Student: The target is the DUF5659 domain-containing protein from Fictibacillus.

Target sequence: MTASQEYFEEKAKIDLLLNQGYTITKVTENLDGATVVFEAANQRNQEVLLIETADARKYFSSIMVSLQKNLTLAE

Starting nanobody, numbered sequentially: QVQLQESGGGLVQPGGSLRLSCAASGRTSSIISMSWFRQAPGKEREFVATADLLIGKTFYADSVQGRFTVSRDNAKNTVYLQMNSLKPEDTAVYYCAIERLIGFIVTYDYWGQGTQVTVSS

Modelled complex:
């Protein structure tokens, strides 16, 4: 499996959870990659992904920054 | 809504070059990637290239690596596909697609009719 295929597979997992209404609430860096916690709006359901590729780590981090900027500008 | 208009297709001999354009209009500020796909007669639509704006990288299908280059004009919200060393196997209708991030939702949208590229001697 090529590096780009691994990125797209991890991106697809992130997109699926975002599109189901989950938000990223916690990111922990560890030896195996980044552990990313997703929580549903009802706060009863939680999903956890281990994201290993550098490109996918950049992907979800950029989404978090973009959404943070948008919330700040709403005032 | 975003509207996409592909252009630049045509008939070219093997070894030739073409440059495709895809202009995005409407609510374009949420675009996070701009990509090219193609579909040859009797085959399924396949990925060609993407400009991933969030990670700042470009990606290519193996069959076009080294021959095609995707680029973007930020000021015009236009993505280009420079196609060099064209082969008969590249004959297809080429489609532009984008991903958008709106709130926490990532949305894929395909627009336009595509642009025909025909490579034959």
């Amino acid at each position: 499996m090529t590096a780009s295929q691994e990125y797209f597979e991890e991106k697809a997992k992130i997109d699926l959870l975002l599109n189901q209404g989950y938000t990223i609430t916690k990111v922990t860096e560890n030896l195996d990659g980044a552990t990313v916690v997703f929580e549903a709006a009802n706060q009863r359901n939680q999903e956890v992904l281990l994201i290993e590729t550098a490109d996918a780590r950049k992907y979800f981090s950029s989404i978090m920054v973009s959404l943070q900027k948008n919330l700040t500008l709403a005032e | 809504q975003v509207q996409l208009q592909e252009s630049g297709g045509g008939l070219v001999q093997p070894g030739g070059s073409l440059r495709l354009s895809c202009a995005a209009s409407g609510r374009t500020s949420s675009i996070i990637s701009m990509s090219w796909f193609r579909q040859a007669p009797g085959k399924e639509r396949e990925f060609v290239a993407t400009a991933d704006l969030l990670i700042g990288k470009t990606f290519y299908a193996d069959s076009v690596q080294g021959r095609f280059t995707v680029s973007r004009d930020n000021a015009k919200n236009t993505v280009y596909l420079q196609m060099n060393s064209l082969k008969p196997e590249d004959t297809a209708v080429y489609y532009c697609a984008i991903e958008r991030l709106i709130g926490f939702i990532v949305t894929y949208d395909y627009w336009g009719q595509g642009t025909q590229v025909t490579v034959s001697s």

Tutor: Every structure and outcome here comes from computation, not from measurement.

Student: The first mutant has L to G at position 54, I to R at position 55 and F to Y at position 104. L54 contacts target Y59, S62 and I63; I55, target Y7, D55, K58 and Y59; F104, target L67. How would you characterise the outcome?

Tutor: Greatly impaired predicted binding, with no reliable pose. Losing two hydrophobic CDR2 side chains is a plausible cause.

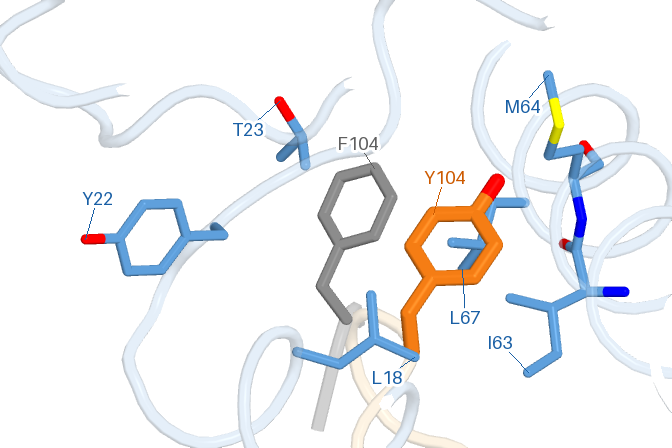
F to Y at position 104, overlaid on the earlier pose near target L18 and L67, with old side chains gray, new ones orange and target residues blue. Dashes in these pictures mark polar contacts in a single prediction; the text follows the consensus of the predictions, so the two can differ.

Student: Take S to T at position 33, F to N at position 104 and V to I at position 106. S33 has no stable contact, F104 meets target L67, and V106 meets target D15 and N19. Plainly, help or harm?

Tutor: Neither, in the predictions. N104 hydrogen-bonds to the backbone of target L18 and Y22, I106 keeps valine's contacts, and T33 stays uninvolved. The ring at 104 seems replaceable.

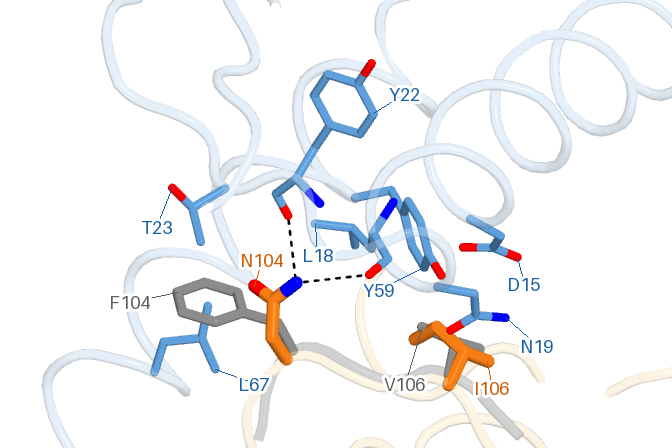
F to N at position 104 and V to I at position 106, with target D15, L18, N19 and Y22.

Student: Binder D52 hydrogen-bonds to target Y7. Does D to L at position 52 make a stronger partner?

Tutor: No, a weaker one is predicted, without a dependable pose. Leucine's side chain cannot hydrogen-bond, which may explain it.

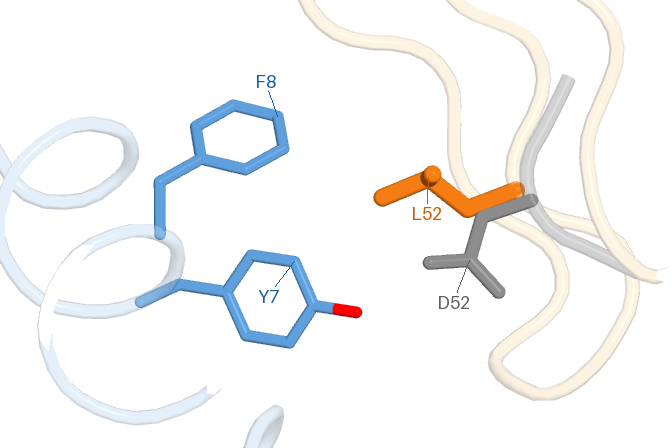
D to L at position 52, with target Y7 and F8.

Student: Suppose we make F to Y at position 104, I to Y at position 105 and Y to L at position 108. The originals touch target L67, N19 and, faintly, K11, respectively. Which way would binding move?

Tutor: Probably nowhere; the prediction stays flat. Y104 keeps target L67 and adds T23, Y105 keeps target N19, and L108 has no stable contact. These CDR3 positions appear tolerant.

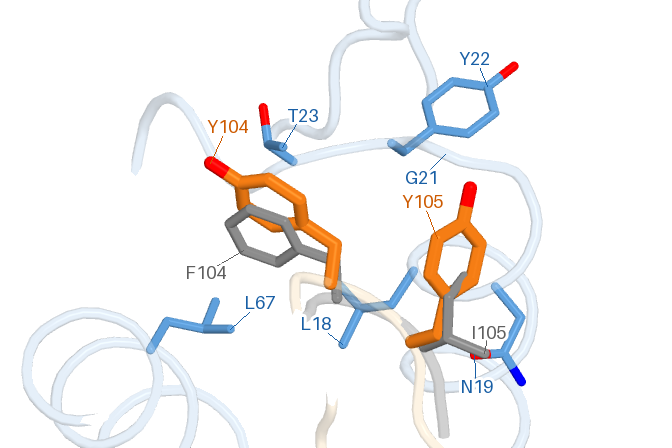
F to Y at position 104 and I to Y at position 105, with target N19, T23 and L67.

Student: Binder L101 rests on target I63 and L67, and G103 grazes that same L67, which F104 also contacts. Do L to E at position 101, G to Q at position 103 and F to Q at position 104 reduce affinity?

Tutor: Yes, predicted affinity decreases, and the pose is uncertain. A charge against that hydrophobic patch could be costly, though E101 isn't tested alone.

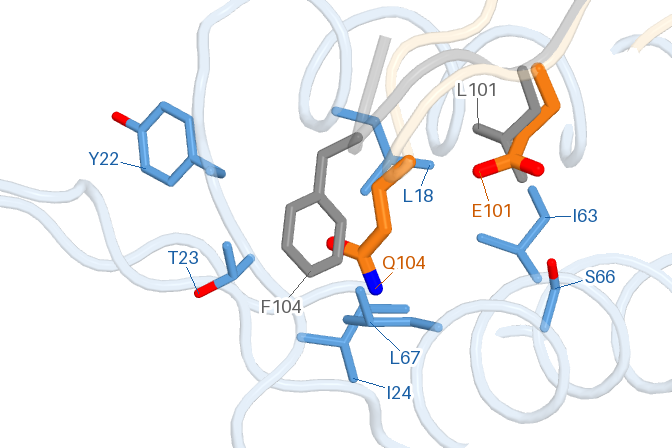
L to E at position 101 and F to Q at position 104, with target I63 and L67.

Student: Characterise F to E at position 59, E to W at position 99 and V to N at position 106. F59 covers target S4, Y7 and F8, E99 salt-bridges target K11, and V106 contacts target D15 and N19.

Tutor: Severely impaired predicted binding, with no trustworthy pose. Aromatic packing and a charge pair are removed together, and either loss could matter.

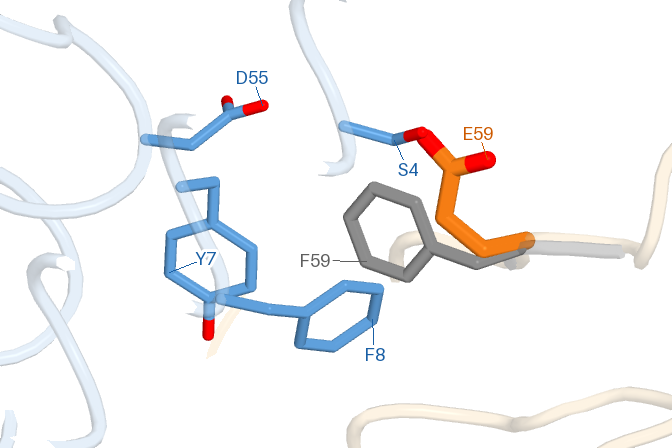
F to E at position 59, overlaid on the earlier pose, with target S4, Y7 and F8.

Student: Binder G56 makes no lasting contact, and F104 leans on target L67. Do G to D at position 56 and F to V at position 104 help or harm?

Tutor: They are predicted to help, making this the current lead. V104 meets target N19, while D56 brushes target K58. Charge attraction might contribute, but the credit can't be divided.

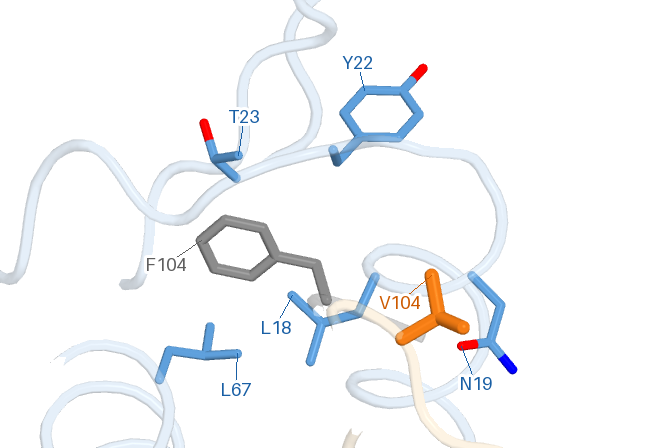
F to V at position 104, with target N19 and L67.

Student: Consider I to N at position 32, D to E at position 52 and I to F at position 105. I32 skims target Y59, D52 bonds to target Y7, and I105 now contacts target D15 and N19. A stronger partner than the current lead?

Tutor: No, a weaker one, as modelled. N32 still skims target Y59, and E52 keeps its bond while packing against target Y7, F8 and K11. F105 touches target N19 but loses isoleucine's backbone hydrogen bond. With other contacts gained too, the cause is unclear.

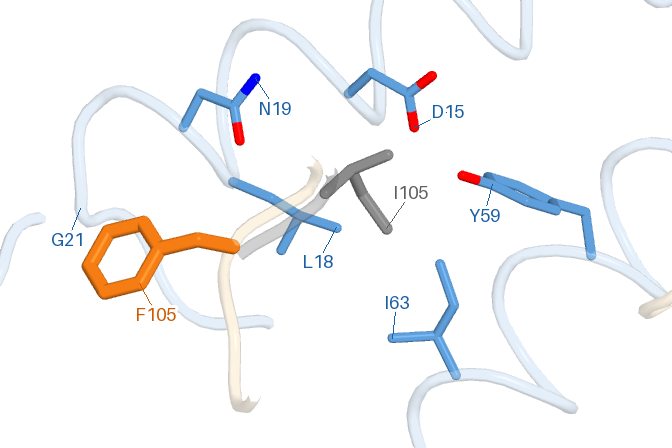
I to F at position 105, with target D15, L18 and N19.

Student: Imagine L to Y at position 54, K to G at position 57 and L to P at position 101. L54 lies against target Y59, S62 and I63, K57 salt-bridges target D55, and L101 touches target I63. Where does binding go?

Tutor: Sharply downward, most likely; no convincing pose is predicted. A bulky ring, a lost salt bridge and a backbone-restricting proline are all suspects.

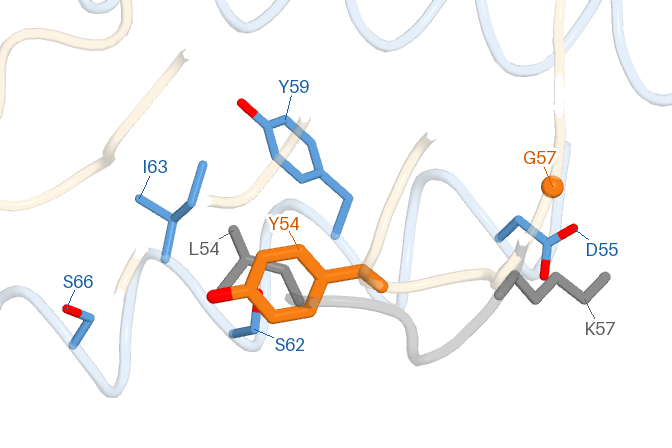
L to Y at position 54 and K to G at position 57, with target D55, Y59 and S62.

Student: Binder L54 packs against target Y59, S62 and I63, and its backbone hydrogen-bonds to that serine. Does L to M at position 54 reduce affinity?

Tutor: No, predicted affinity increases, and this becomes the current lead. M54 keeps those contacts, and binder D52 now also packs against target Y7. Flexible, unbranched methionine may fit this helical surface better.

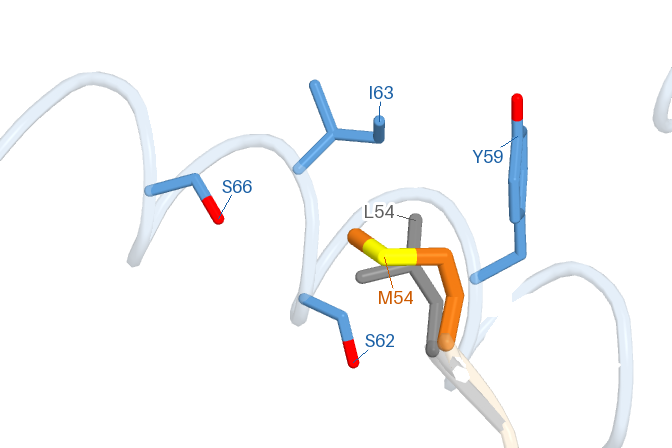
L to M at position 54, with target Y59, S62 and I63.

Student: Characterise L to W at position 53, M to L at position 54 and I to R at position 105. L53 has no stable contact, M54 covers target Y59, S62 and I63, and I105 meets target D15 and N19.

Tutor: Heavily impaired predicted binding, with no credible pose. Restoring leucine undoes a gain, and tryptophan might distort CDR2, but arginine's share is unknown.

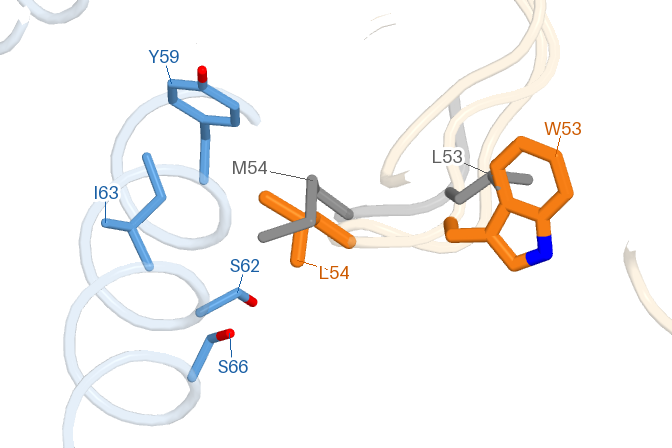
L to W at position 53 and M to L at position 54, with target Y59, S62 and I63.

Student: Take F to L at position 59, E to D at position 99 and I to S at position 105. F59 meets target S4, Y7 and F8; E99, target K11; I105, target D15 and N19. Help or harm?

Tutor: They do considerable predicted harm, and the pose shifts. L59 loses target S4, D99 keeps the salt bridge, and S105 only grazes target L18 and N19. Smaller side chains may fill the interface poorly.

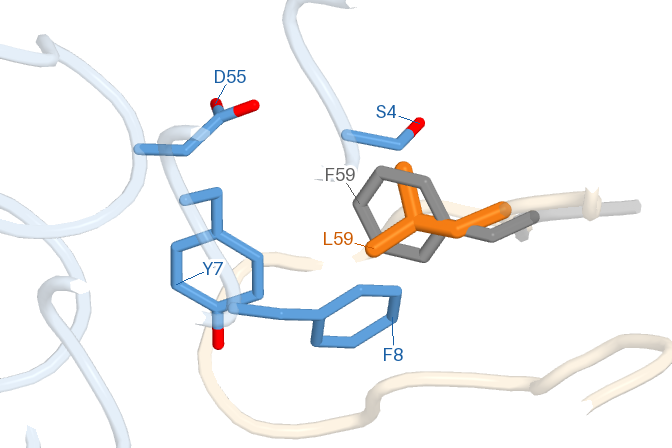
F to L at position 59, with target S4, Y7 and F8.

Student: Binder V104 rests against target N19. Does V to G at position 104 give a stronger partner?

Tutor: No, an equivalent one is predicted, so the current lead keeps valine. G104 scarcely reaches target L18 and L67, while binder V106 takes over I105's contact with target D15 and backbone bond to N19. The loop apparently compensates.

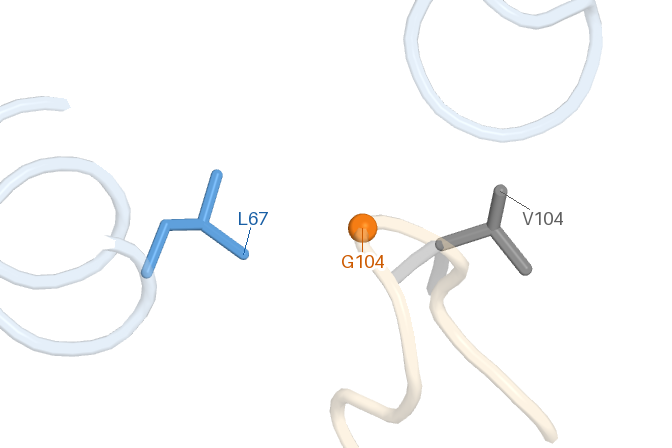
V to G at position 104, with the old binder overlaid on the new pose beside target L67.

Student: Binder D52 both packs against and hydrogen-bonds to target Y7. With D to N at position 52, which way would binding move?

Tutor: Downward, the predictions say. N52 keeps the bond but loses the packing, and binder V104 leaves target N19. Aspartate's charge may matter, perhaps because target K11 is nearby.

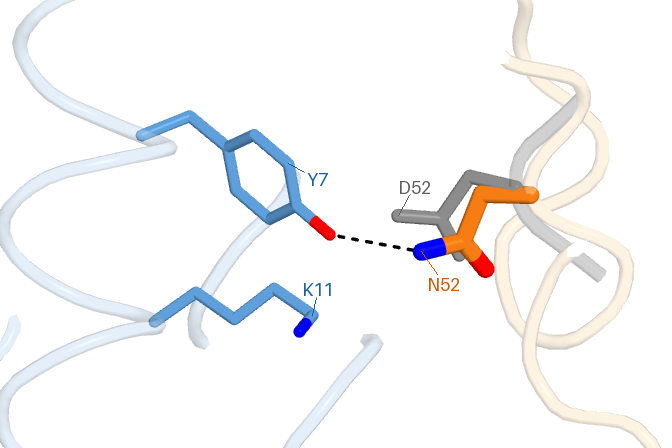
D to N at position 52, with target Y7 and K11.

Student: Binder D52 engages target Y7, E99 target K11, and I105 target D15 and N19. Do D to S at position 52, E to Q at position 99 and I to N at position 105 reduce affinity?

Tutor: Yes, predicted affinity drops steeply, leaving no reliable pose. Removing both acids may cost the attraction to target K11, though N105 could contribute.

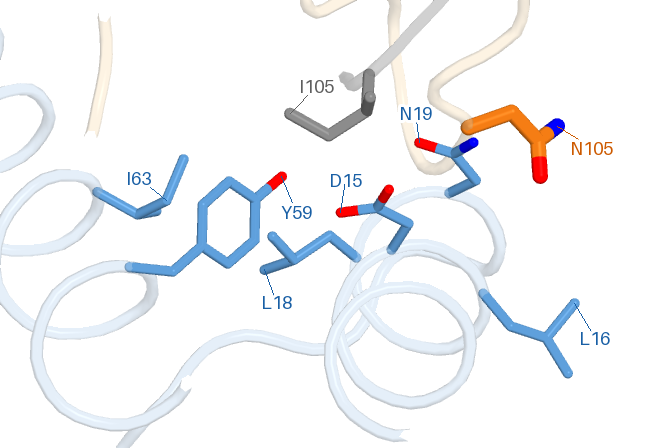
I to N at position 105, overlaid on the earlier pose, with target D15, L18 and N19.

Student: Characterise V to G at position 104, I to R at position 105 and Y to K at position 108. V104 touches target N19, I105 target D15 and N19, and Y108 nothing consistently.

Tutor: Improved predicted binding, so all three enter the current lead. R105 packs against target N19 and hydrogen-bonds to its backbone, binder V106 again engages target D15 and N19, and K108 has no stable contact. Glycine alone changes little, implicating arginine, lysine or the combination. R105 also appears in the much weaker W53 mutant, so context matters.

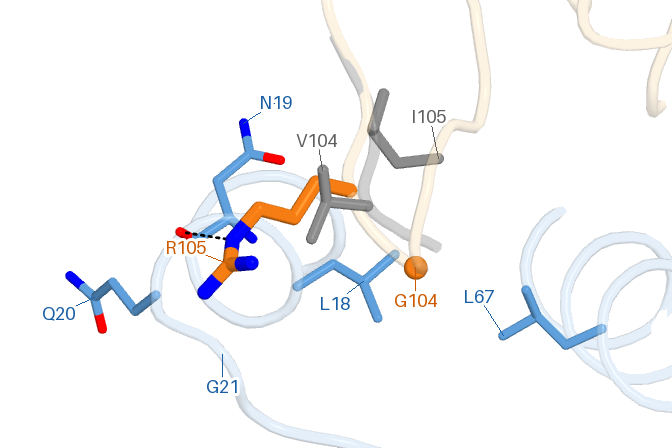
V to G at position 104 and I to R at position 105, with the old binder overlaid on the new pose near target N19 and L67.

Student: Binder I55 contacts target Y7, D55, K58 and Y59, and R105 bonds to target N19. Do I to L at position 55 and R to Y at position 105 help or harm?

Tutor: They harm predicted binding. L55 retains isoleucine's contacts, while Y105 touches target N19 without the hydrogen bond. That loss is a plausible cause, but leucine could also fit less well.

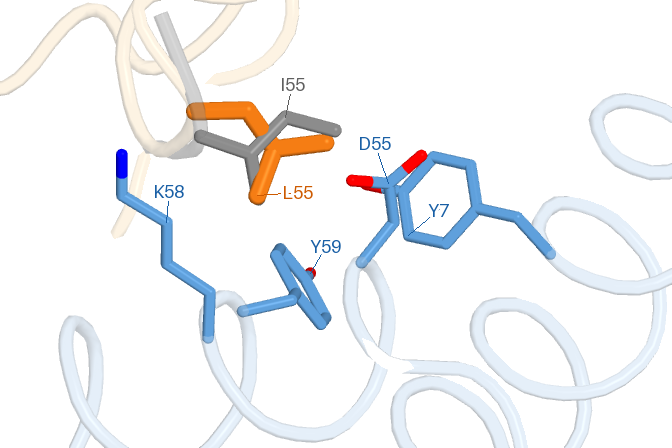
I to L at position 55, with target Y7, D55, K58 and Y59.

Student: Consider D to N at position 56, K to P at position 57 and V to L at position 106. D56 brushes target K58, K57 salt-bridges target D55, and V106 meets target D15 and N19. A stronger partner?

Tutor: No, a far weaker one is predicted, with no dependable pose. Proline removes the salt bridge and may bend CDR2, though the other substitutions could share the blame.

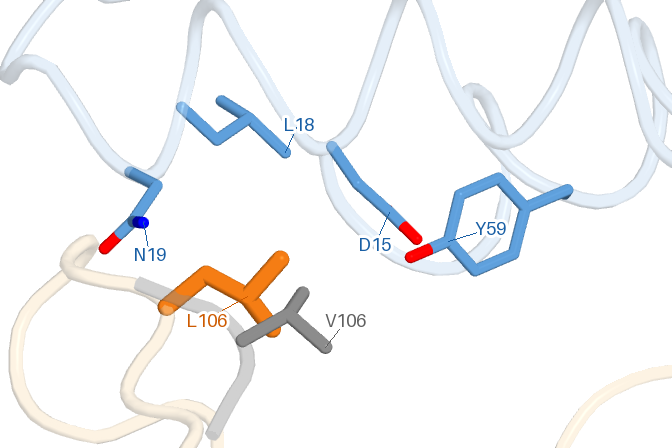
V to L at position 106, with target D15, L18 and N19.

Student: Which design is best overall?

Tutor: The one carrying M54, D56, G104, R105 and K108. Its predicted binding is far better than the start's, with moderate confidence in the interface.

Its sequence is: QVQLQESGGGLVQPGGSLRLSCAASGRTSSIISMSWFRQAPGKEREFVATADLMIDKTFYADSVQGRFTVSRDNAKNTVYLQMNSLKPEDTAVYYCAIERLIGGRVTKDYWGQGTQVTVSS

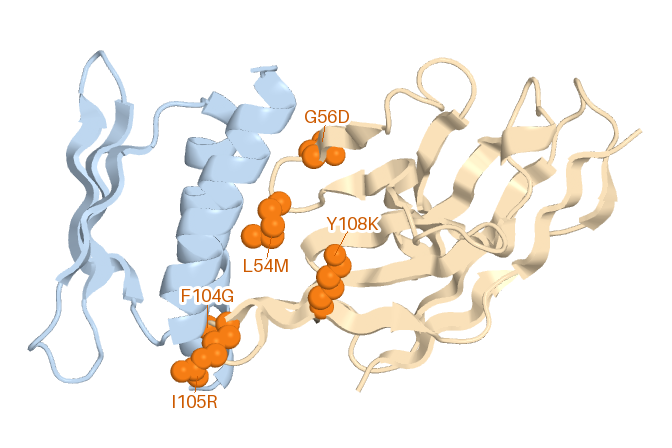
The final complex, with the target pale blue, the binder pale orange and side chains that differ from the start as orange spheres.

Student: What does this target want from a binder?

Tutor: The predictions favor hydrophobic packing on its helices: binder M54 against target Y59, S62 and I63, binder I55 against target Y7, K58 and Y59, binder F59 over target S4, Y7 and F8, and binder L101 by target L67. Around these, they favor binder D52 bonding to target Y7, and salt bridges from binder K57 to target D55 and binder E99 to target K11. In CDR3, binder R105 and V106 hydrogen-bond to target N19, while position 104 accepts varied side chains.

They disfavor replacing D52, putting glycine or tyrosine at 54, adding charges or prolines at the hydrophobic contacts, and breaking either salt bridge. The single substitutions at 52 and 54 give the firmest evidence; most other preferences are inferred from combined changes.